# A nanobody against an archaeal zinc-ribbon protein

The starting design was a 120-residue nanobody (VHH), set with its CDR3 loop along a zinc-ribbon domain-containing protein from Candidatus Bathyarchaeota archaeon.

Target, possibly one domain of the protein: MSEKGSYISYQAIIGKQVVDMKGALIGEVGDLAFDFKKPEIILRVKTKTREEVEIPSSDVLSVEDLILLKKEVKLPRVEAEMAPPSTIQLRPPEARVPEPVPTIICPNCGARAPSRAKYCPKCGNKLK

Starting nanobody: EVQLVESGGGLVQAGGSLRLSCAASGFTFGSNPMYWYRQAPGKEREWVAAIYPGGSTKYADSVKGRFTISRDNSKNTVYLQMNSLKPEDTAVYYCNVLLFIAGSGPQQYWGQGTQVTVSS

The predicted pose of the binder on its target:
């Protein structure tokens, strides 16, 4: 079996959507908490109703674009409506994706500068 | 590959000191909490200390004031400074981290442990 796992930073976990074992969308990870006595990470998941559900990392089955849980999560207020998680917000797409400006790291001070810049905006070092 | 390698254990007289090290590799060290545990013969493994990415620390009551956990992110190493050692501190000491693995989920990693023996 492959022994090389690609670990995921906790910052990359923030914002991922969480789905229980039955495919119900629980919400989105807003924060992480750490257990001080055991190596357990608590996902603080914000639901559509802006409530917060705490999911221990031991309940996580997999992490990719979504976080899949090993268990069903029952939400007290919305259990009758969990089965259809496909509430679609039909909005005009306003996302023009601006082309990202590539950045470089100034070798003199470590500040980020646009790759087209001739001089570092922080320290004035010539970048070319 | 994630590896944790403890060192610095040994035999010491009661009242003495030891400094344990845990060299870590295969992950971004400074972004994760790191833990020390210990296991005495015939007992369950118990938590000793934790250090968090922001630098805050926590200790088991039995070691508070005597042990200090610290971390050097430039060396990917966590330390446990153990002072005023007592015979009841005799145990194998382990470091530990929990990581999320892409395509899987949370995975706990342990070192092989380092023996600390405190003689009276």
């Amino acid at each position: 079996m492959s022994e090389k796992g690609s670990y995921i930073s906790y910052q990359a976990i923030i914002g991922k959507q969480v789905v229980d074992m039955k495919g119900a969308l629980i919400g989105e990870v807003g924060d992480l908490a750490f257990d001080f006595k055991k190596p357990e990470i608590i996902l603080r998941v914000k639901t559509k109703t802006r409530e917060e559900v705490e999911i221990p990392s031991s309940d996580v089955l997999s992490v990719e674009d979504l976080i899949l849980l090993k268990k069903e999560v029952k939400l007290p207020r919305v259990e009758a409506e969990m089965a259809p998680p496909s509430t679609i917000q039909l909005r005009p797409p306003e996302a023009r994706v601006p082309e990202p400006v590539p950045t470089i790291i100034c070798p003199n001070c470590g500040a980020r500068a646009p790759s087209r810049a001739k001089y570092c905006p922080k320290c004035g070092n010539k970048l070319k | 590959e994630v590896q944790l390698v403890e060192s610095g254990g040994g035999l010491v007289q009661a009242g003495g000191s030891l400094r344990l090290s845990c060299a870590a590799s295969g992950f971004t060290f400074g972004s994760n909490p790191m833990y020390w545990y210990r296991q005495a013969p015939g007992k369950e493994r118990e938590w000793v200390a934790a250090i968090y990415p922001g630098g805050s620390t926590k200790y088991a009551d039995s070691v508070k004031g005597r042990f200090t956990i610290s971390r050097d992110n430039s060396k990917n190493t966590v330390y446990l400074q153990m002072n005023s050692l007592k015979p009841e501190d005799t145990a194998v000491y382990y470091c530990n981290v929990l990581l999320f693995i892409a395509g899987s989920g949370p995975q706990q990693y342990w070192g092989q442990g380092t023996q600390v023996t405190v003689s009276s």

All structures were computed, and every verdict on binding is a prediction from a modeled interface, not a measurement. Numbering runs sequentially along each chain, without an antibody scheme. Residues are the nanobody's unless marked as the target's.

In CDR3, F100 and A102 formed backbone hydrogen bonds with target I8 and S6, while G103 and S104 did so with target V63. CDR1 leaned on target Y7, and CDR2 and the framework met the target's F34 to P39 stretch.

## CDR2 and the flanks of CDR3

Round 1 tested K58E in CDR2, where the lysine only grazed target F36. The resulting nanobody was predicted to bind far more loosely than the running best, and it was dropped. It had no reliable pose. Charge reversal may have mattered, but so faint a contact did not explain the loss.

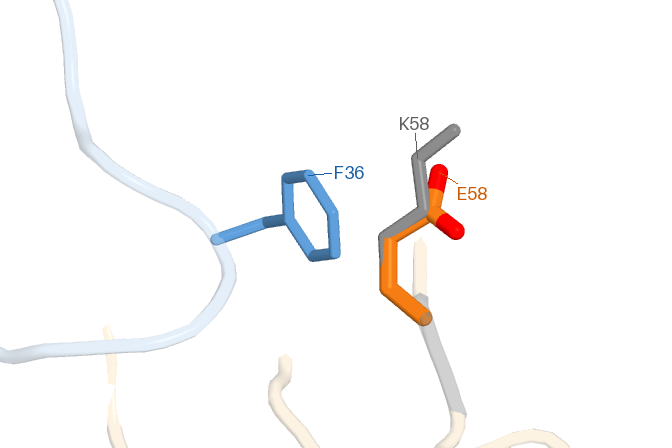
K58E near target F36, laid onto the earlier pose, with the old side chain gray, the new one orange and target residues blue. These views use one predicted model apiece and draw its polar contacts as dashes; some don't hold up in repeat predictions, and the text doesn't count them.

Round 2 paired L99M and Q108Y, at CDR3 positions resting on target Y7 and P39, respectively. Of the running best and this variant, the better predicted binder was the variant, which took over. Both new residues kept the same partners. A tyrosine ring can stack well against proline, but this round could not separate the two mutations.

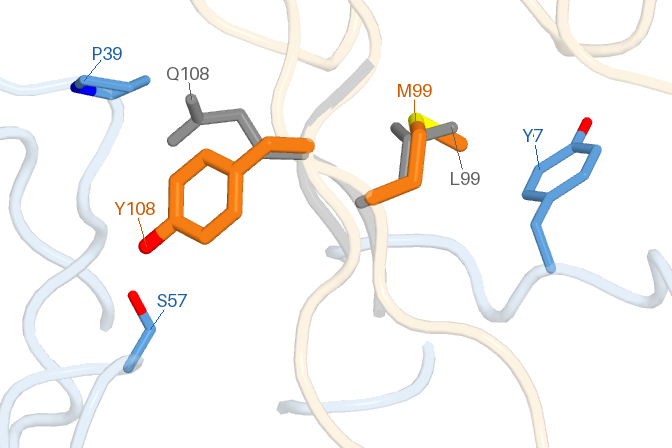
Q108Y and L99M with target Y7, P39 and S57, the old binder laid onto the new pose.

Round 3 combined P53T, M99L, P106V and Y108Q. P53 had touched target F34, M99 target Y7, P106 target S57 and V60, and Y108 target P39. The set amounted to a large downgrade in predicted binding and was discarded. No trustworthy pose emerged. Removing two prolines could have loosened the loops, though no single mutation could be blamed.

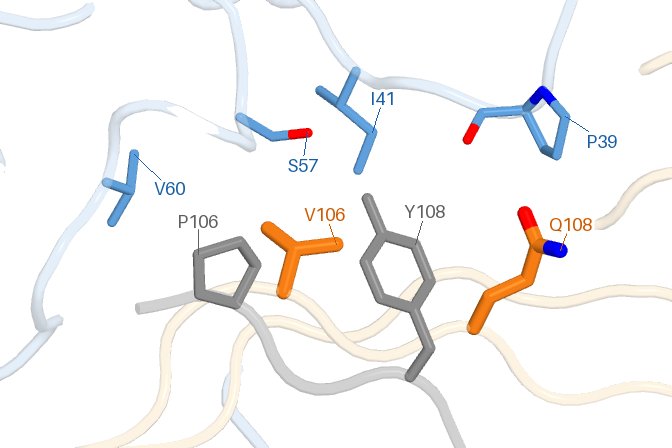
P106V and Y108Q with target P39, I41, S57 and V60.

Round 4 brought G30S, Y52P, A102R and Y108N. G30 had no lasting contact, Y52 lay against target F34 and F36, A102 against target I8, and Y108 against target P39. The predicted hold tightened, and all four were carried forward.

R102 kept the backbone bond to target S6 and the I8 contact while reaching target E64, plausibly a favorable pairing of charges. P52 retained only target F36, N108 stayed on target P39, and S30 remained free. Elsewhere, A50 gained target F36, and F100 traded target V63 for I41. The credit belonged to the group.

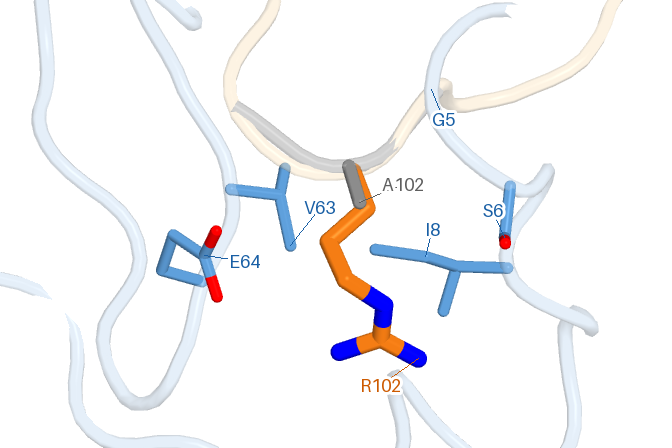
A102R with target G5, S6, I8, V63 and E64.

## The middle of CDR3, with CDR1

Round 5 evaluated T28N and F100E. T28 by now had no steady partner, whereas F100 bonded to the backbone of target I8 and nestled against target I13, I41 and S57. The variant was expected to bind far more weakly than the running best and was set aside. Its placement was uncertain. Burying a carboxylate among isoleucines is costly, making F100E the likelier cause.

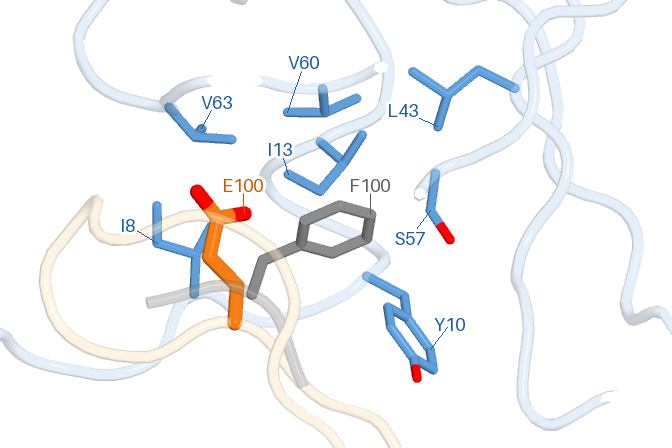
F100E laid onto the earlier pose, with target I8, Y10, I13, L43 and V63.

Round 6 joined F27L, at a residue touching target Y7, with G103F, at one whose backbone bonded to target V63. Of the two designs, the running best was by far the better predicted binder, and it stayed. L27 lost target Y7, while F103 kept its bond and added contact with target E64. N108 gained a hydrogen bond to the backbone of target P39, which N96 stopped touching. Either the lost aromatic contact or the loss of glycine's flexibility could have outweighed the gains.

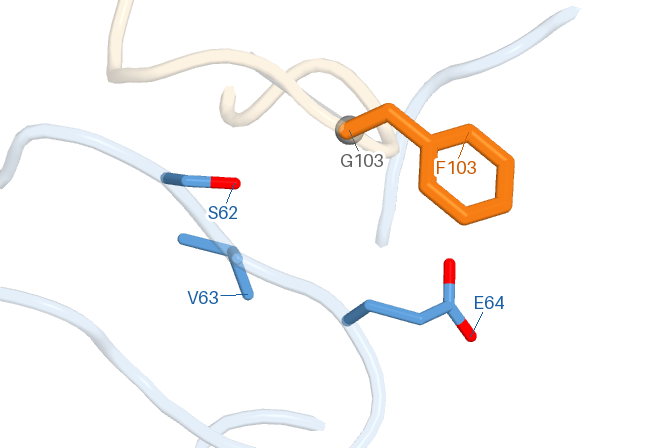
G103F with target S62, V63 and E64.

Round 7 made F100A alone, at the ring lying among target I13, I41 and S57. This was a steep downgrade in predicted binding and was not kept. No dependable pose remained. Alanine can make the same backbone bond, so the side chain's hydrophobic bulk was probably what anchored the loop.

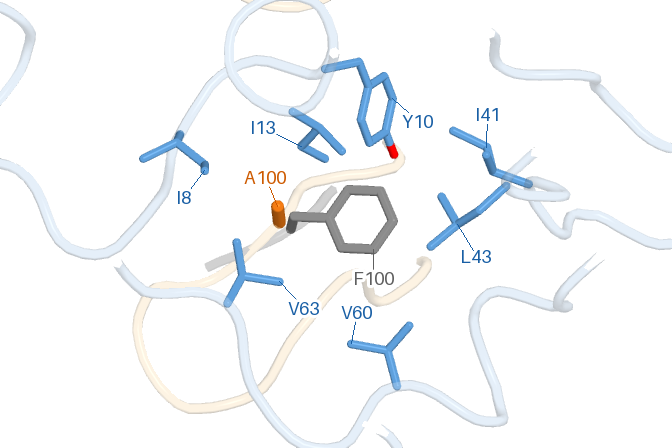
F100A with target I8, Y10, I13, I41, L43 and V63.

## The rim around the CDR3 loop

Round 8 combined P52Y, M99L, P106V and N108Q. P52 had met target F36, M99 target Y7, P106 target S57 and V60, and N108 target P39. The modeled hold became much looser, and the set was rejected.

Y52 moved to target F34, V106 touched only target S57, and the other two kept their partners. L98, F100 and I101 gained contacts, but W47 lost its hydrogen bond to target F36 and its contact with target K37, and N96 left target P39. The restored tyrosine may have disturbed this face, although it was not tested alone.

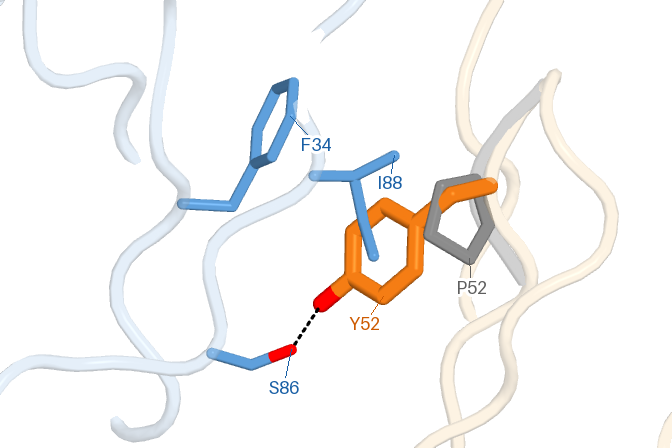
P52Y with target F34, S86 and I88, the old binder laid onto the new pose.

Round 9 tried K58G, M99N, I101F and R102G. K58 had rested on target F36, M99 on target Y7, I101 on target G5 and Y7, and R102 on target I8 and E64. The result was predicted to be a far looser binder than the running best and was abandoned. No pose could be trusted. Altering three residues beside the backbone pairing may have unsettled it.

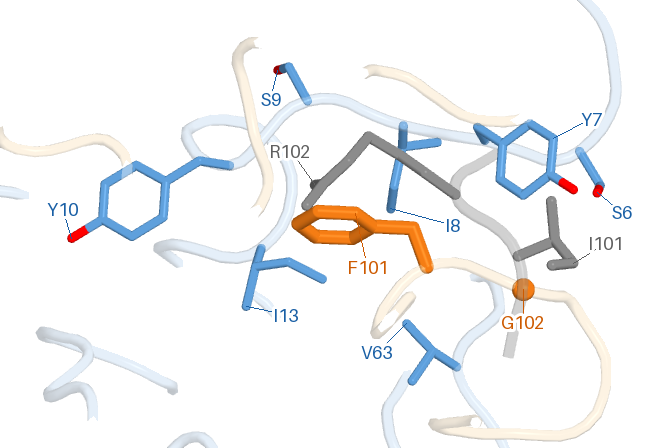
I101F and R102G with target S6, Y7, I8 and V63.

Round 10 introduced L98F and S104N. L98 had contacted target I41, and S104 had bonded to the backbone of target V63. Between this variant and the running best, the prediction strongly favored the running best, which remained. N104 preserved the bond, and F98 spread across target E40, I41 and S57, while F100 exchanged target I41 for V63. The larger ring may have crowded the anchor.

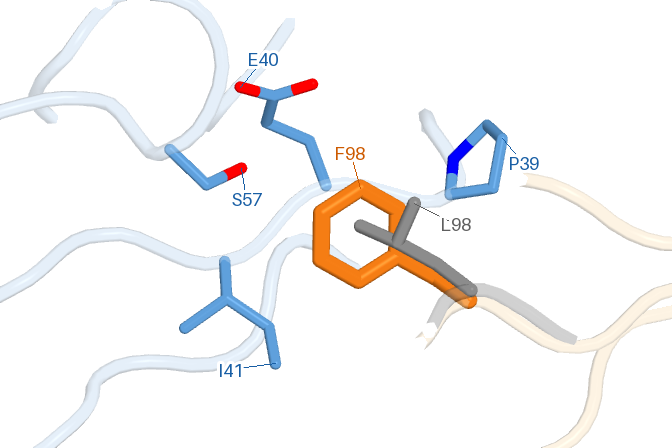
L98F with target P39, E40, I41 and S57, the old binder laid onto the new pose.

Round 11 made P106V alone, where proline had lain against target S57 and V60. It was a large upgrade to predicted binding and became the running best.

V106 touched target I41 and S57, and the pose shifted. P33 moved from target F34 to L90, Y35 gained both, and W47 gave up its hydrogen bond to target F36 and its contact with target K37. Valine's branched side chain and freer backbone may have let the nanobody settle better. The same mutation had appeared in rounds 3 and 8, where its companions apparently masked or prevented the benefit.

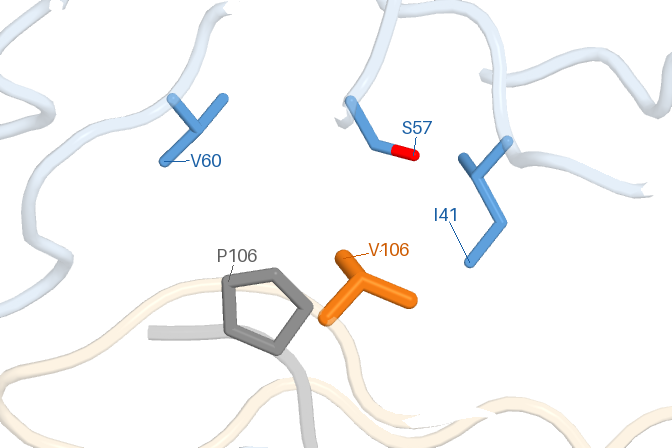
P106V with target I41, S57 and V60.

Round 12 tested G26L, at a CDR1 glycine with no stable target contact. The predicted grip loosened sharply, so glycine stayed. L26 found no partner either, yet P33 and Y35 lost their newly gained contacts, while P33 returned to target F34, W47 to target K37 and N96 to target P39. This suggested an indirect effect on loop shape that partly reversed the shift.

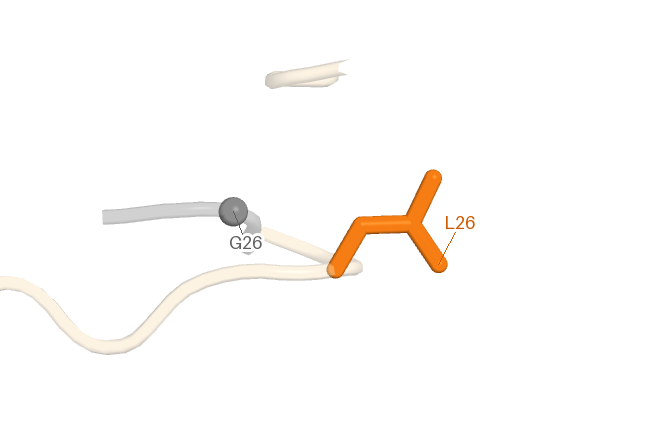
G26L, the old binder laid onto the new pose, with no target residue close enough to draw.

## CDR3 along the target's N-terminal stretch

Round 13 evaluated M99I, F100K, R102S and G103Q. M99 had touched target Y7, and F100 now sat among target I8, Y10, I13, L32, I41 and L43. R102 had bonded to target S6, and G103 to target V63 and E64. The variant was predicted to bind far more loosely and was discarded. It lacked a credible pose. A charge in that hydrophobic pocket was the leading suspect.

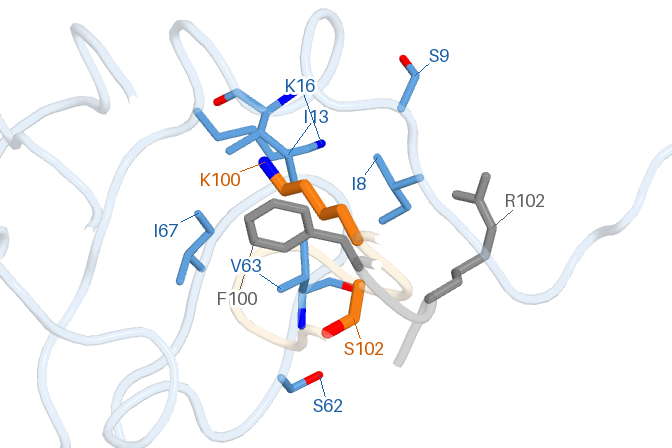
F100K and R102S laid onto the earlier pose, with target I8, I13, K16 and V63.

Round 14 combined F27W, P33G, Y35H and R102G. F27 had met target Y7, P33 target Y10 and L90, Y35 target F34 and L90, and R102 target S6 and I8. The running best was much the better predicted binder and was retained. The variant could not be placed reliably, perhaps because it combined two flexible glycines with less hydrophobic surface facing target L90.

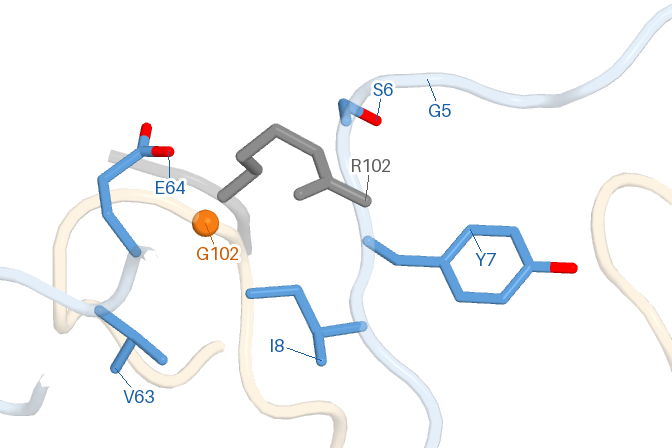
R102G laid onto the earlier pose, with target S6, Y7, I8 and E64.

Round 15 brought F100L, G103D, V106A and N108S. F100 had filled the pocket, G103 had bonded to target V63 and E64, V106 had touched target I41 and S57, and N108 had brushed target P39. Together they were a major downgrade in predicted binding and were not adopted. The pose was again unresolved. Smaller hydrophobic side chains and an aspartate near target E64 were both plausible liabilities.

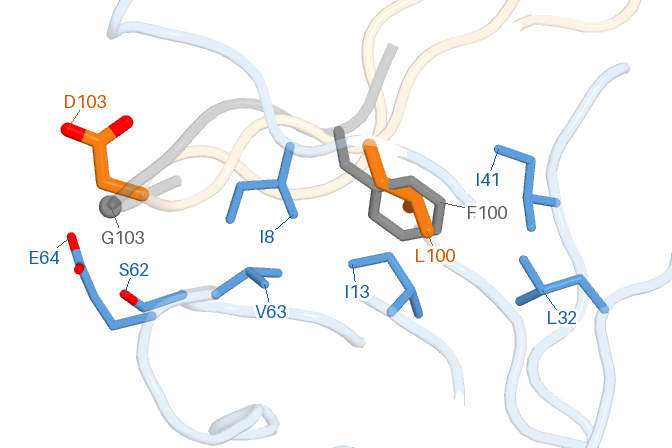
F100L and G103D laid onto the earlier pose, with target I8, I13, L32, I41, V63 and E64.

Round 16 made M99L alone, at the residue beside target Y7. The predicted hold was neither appreciably tighter nor looser, so methionine stayed. Leucine kept the contact, although V106 lost target I41. Either hydrophobic side chain seemed adequate here.

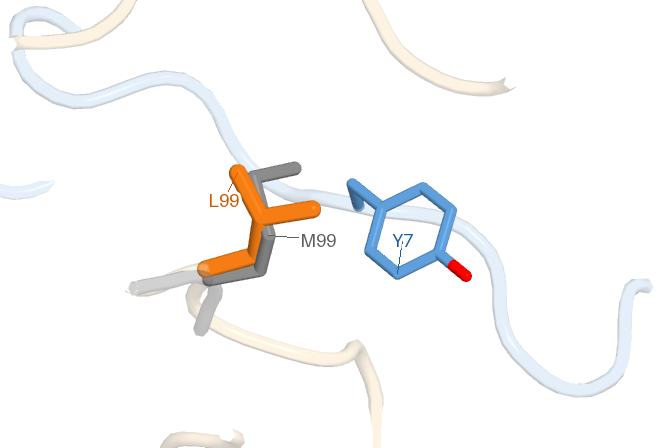
M99L with target Y7, the old binder laid onto the new pose.

## What the target wants from a binder

The best design came from round 11 and carried G30S, Y52P, L99M, A102R, P106V and Q108N. It had a confidently modeled interface and was predicted to bind far better than the start.

Final nanobody: EVQLVESGGGLVQAGGSLRLSCAASGFTFSSNPMYWYRQAPGKEREWVAAIPPGGSTKYADSVKGRFTISRDNSKNTVYLQMNSLKPEDTAVYYCNVLMFIRGSGVQNYWGQGTQVTVSS

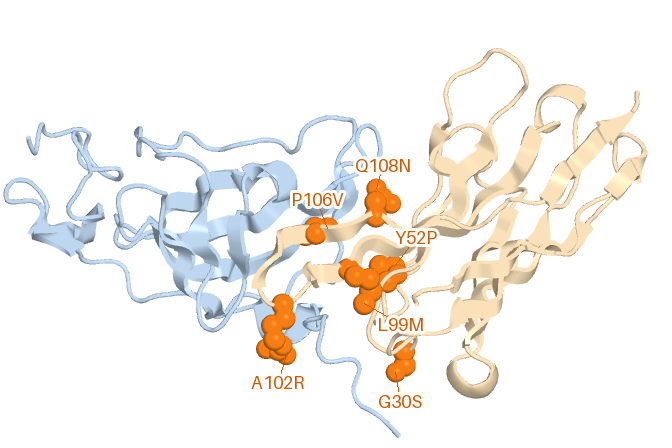
The final complex, target pale blue and binder pale orange, with side chains that differ from the start as orange spheres.

The predictions favor a large hydrophobic anchor at position 100, with phenylalanine filling the pocket around target I8, I13, L32, I41 and L43. Around it, backbone bonds run from F100, R102, G103 and S104 to target I8, S6 and V63. They also favor valine over proline at 106, and accept methionine or leucine at 99, beside F27 and I101 on target Y7. In the preferred pose, P33, Y35 and P52 cover target L90, while Y37 and W47 meet target F36.

The clearest things to avoid are alanine at 100, glutamate at 58 and leucine at 26, each costly in prediction on its own. Charge at 100, extra bulk at 98 and replacement of G103 also look unfavorable, though these were tried only alongside other mutations.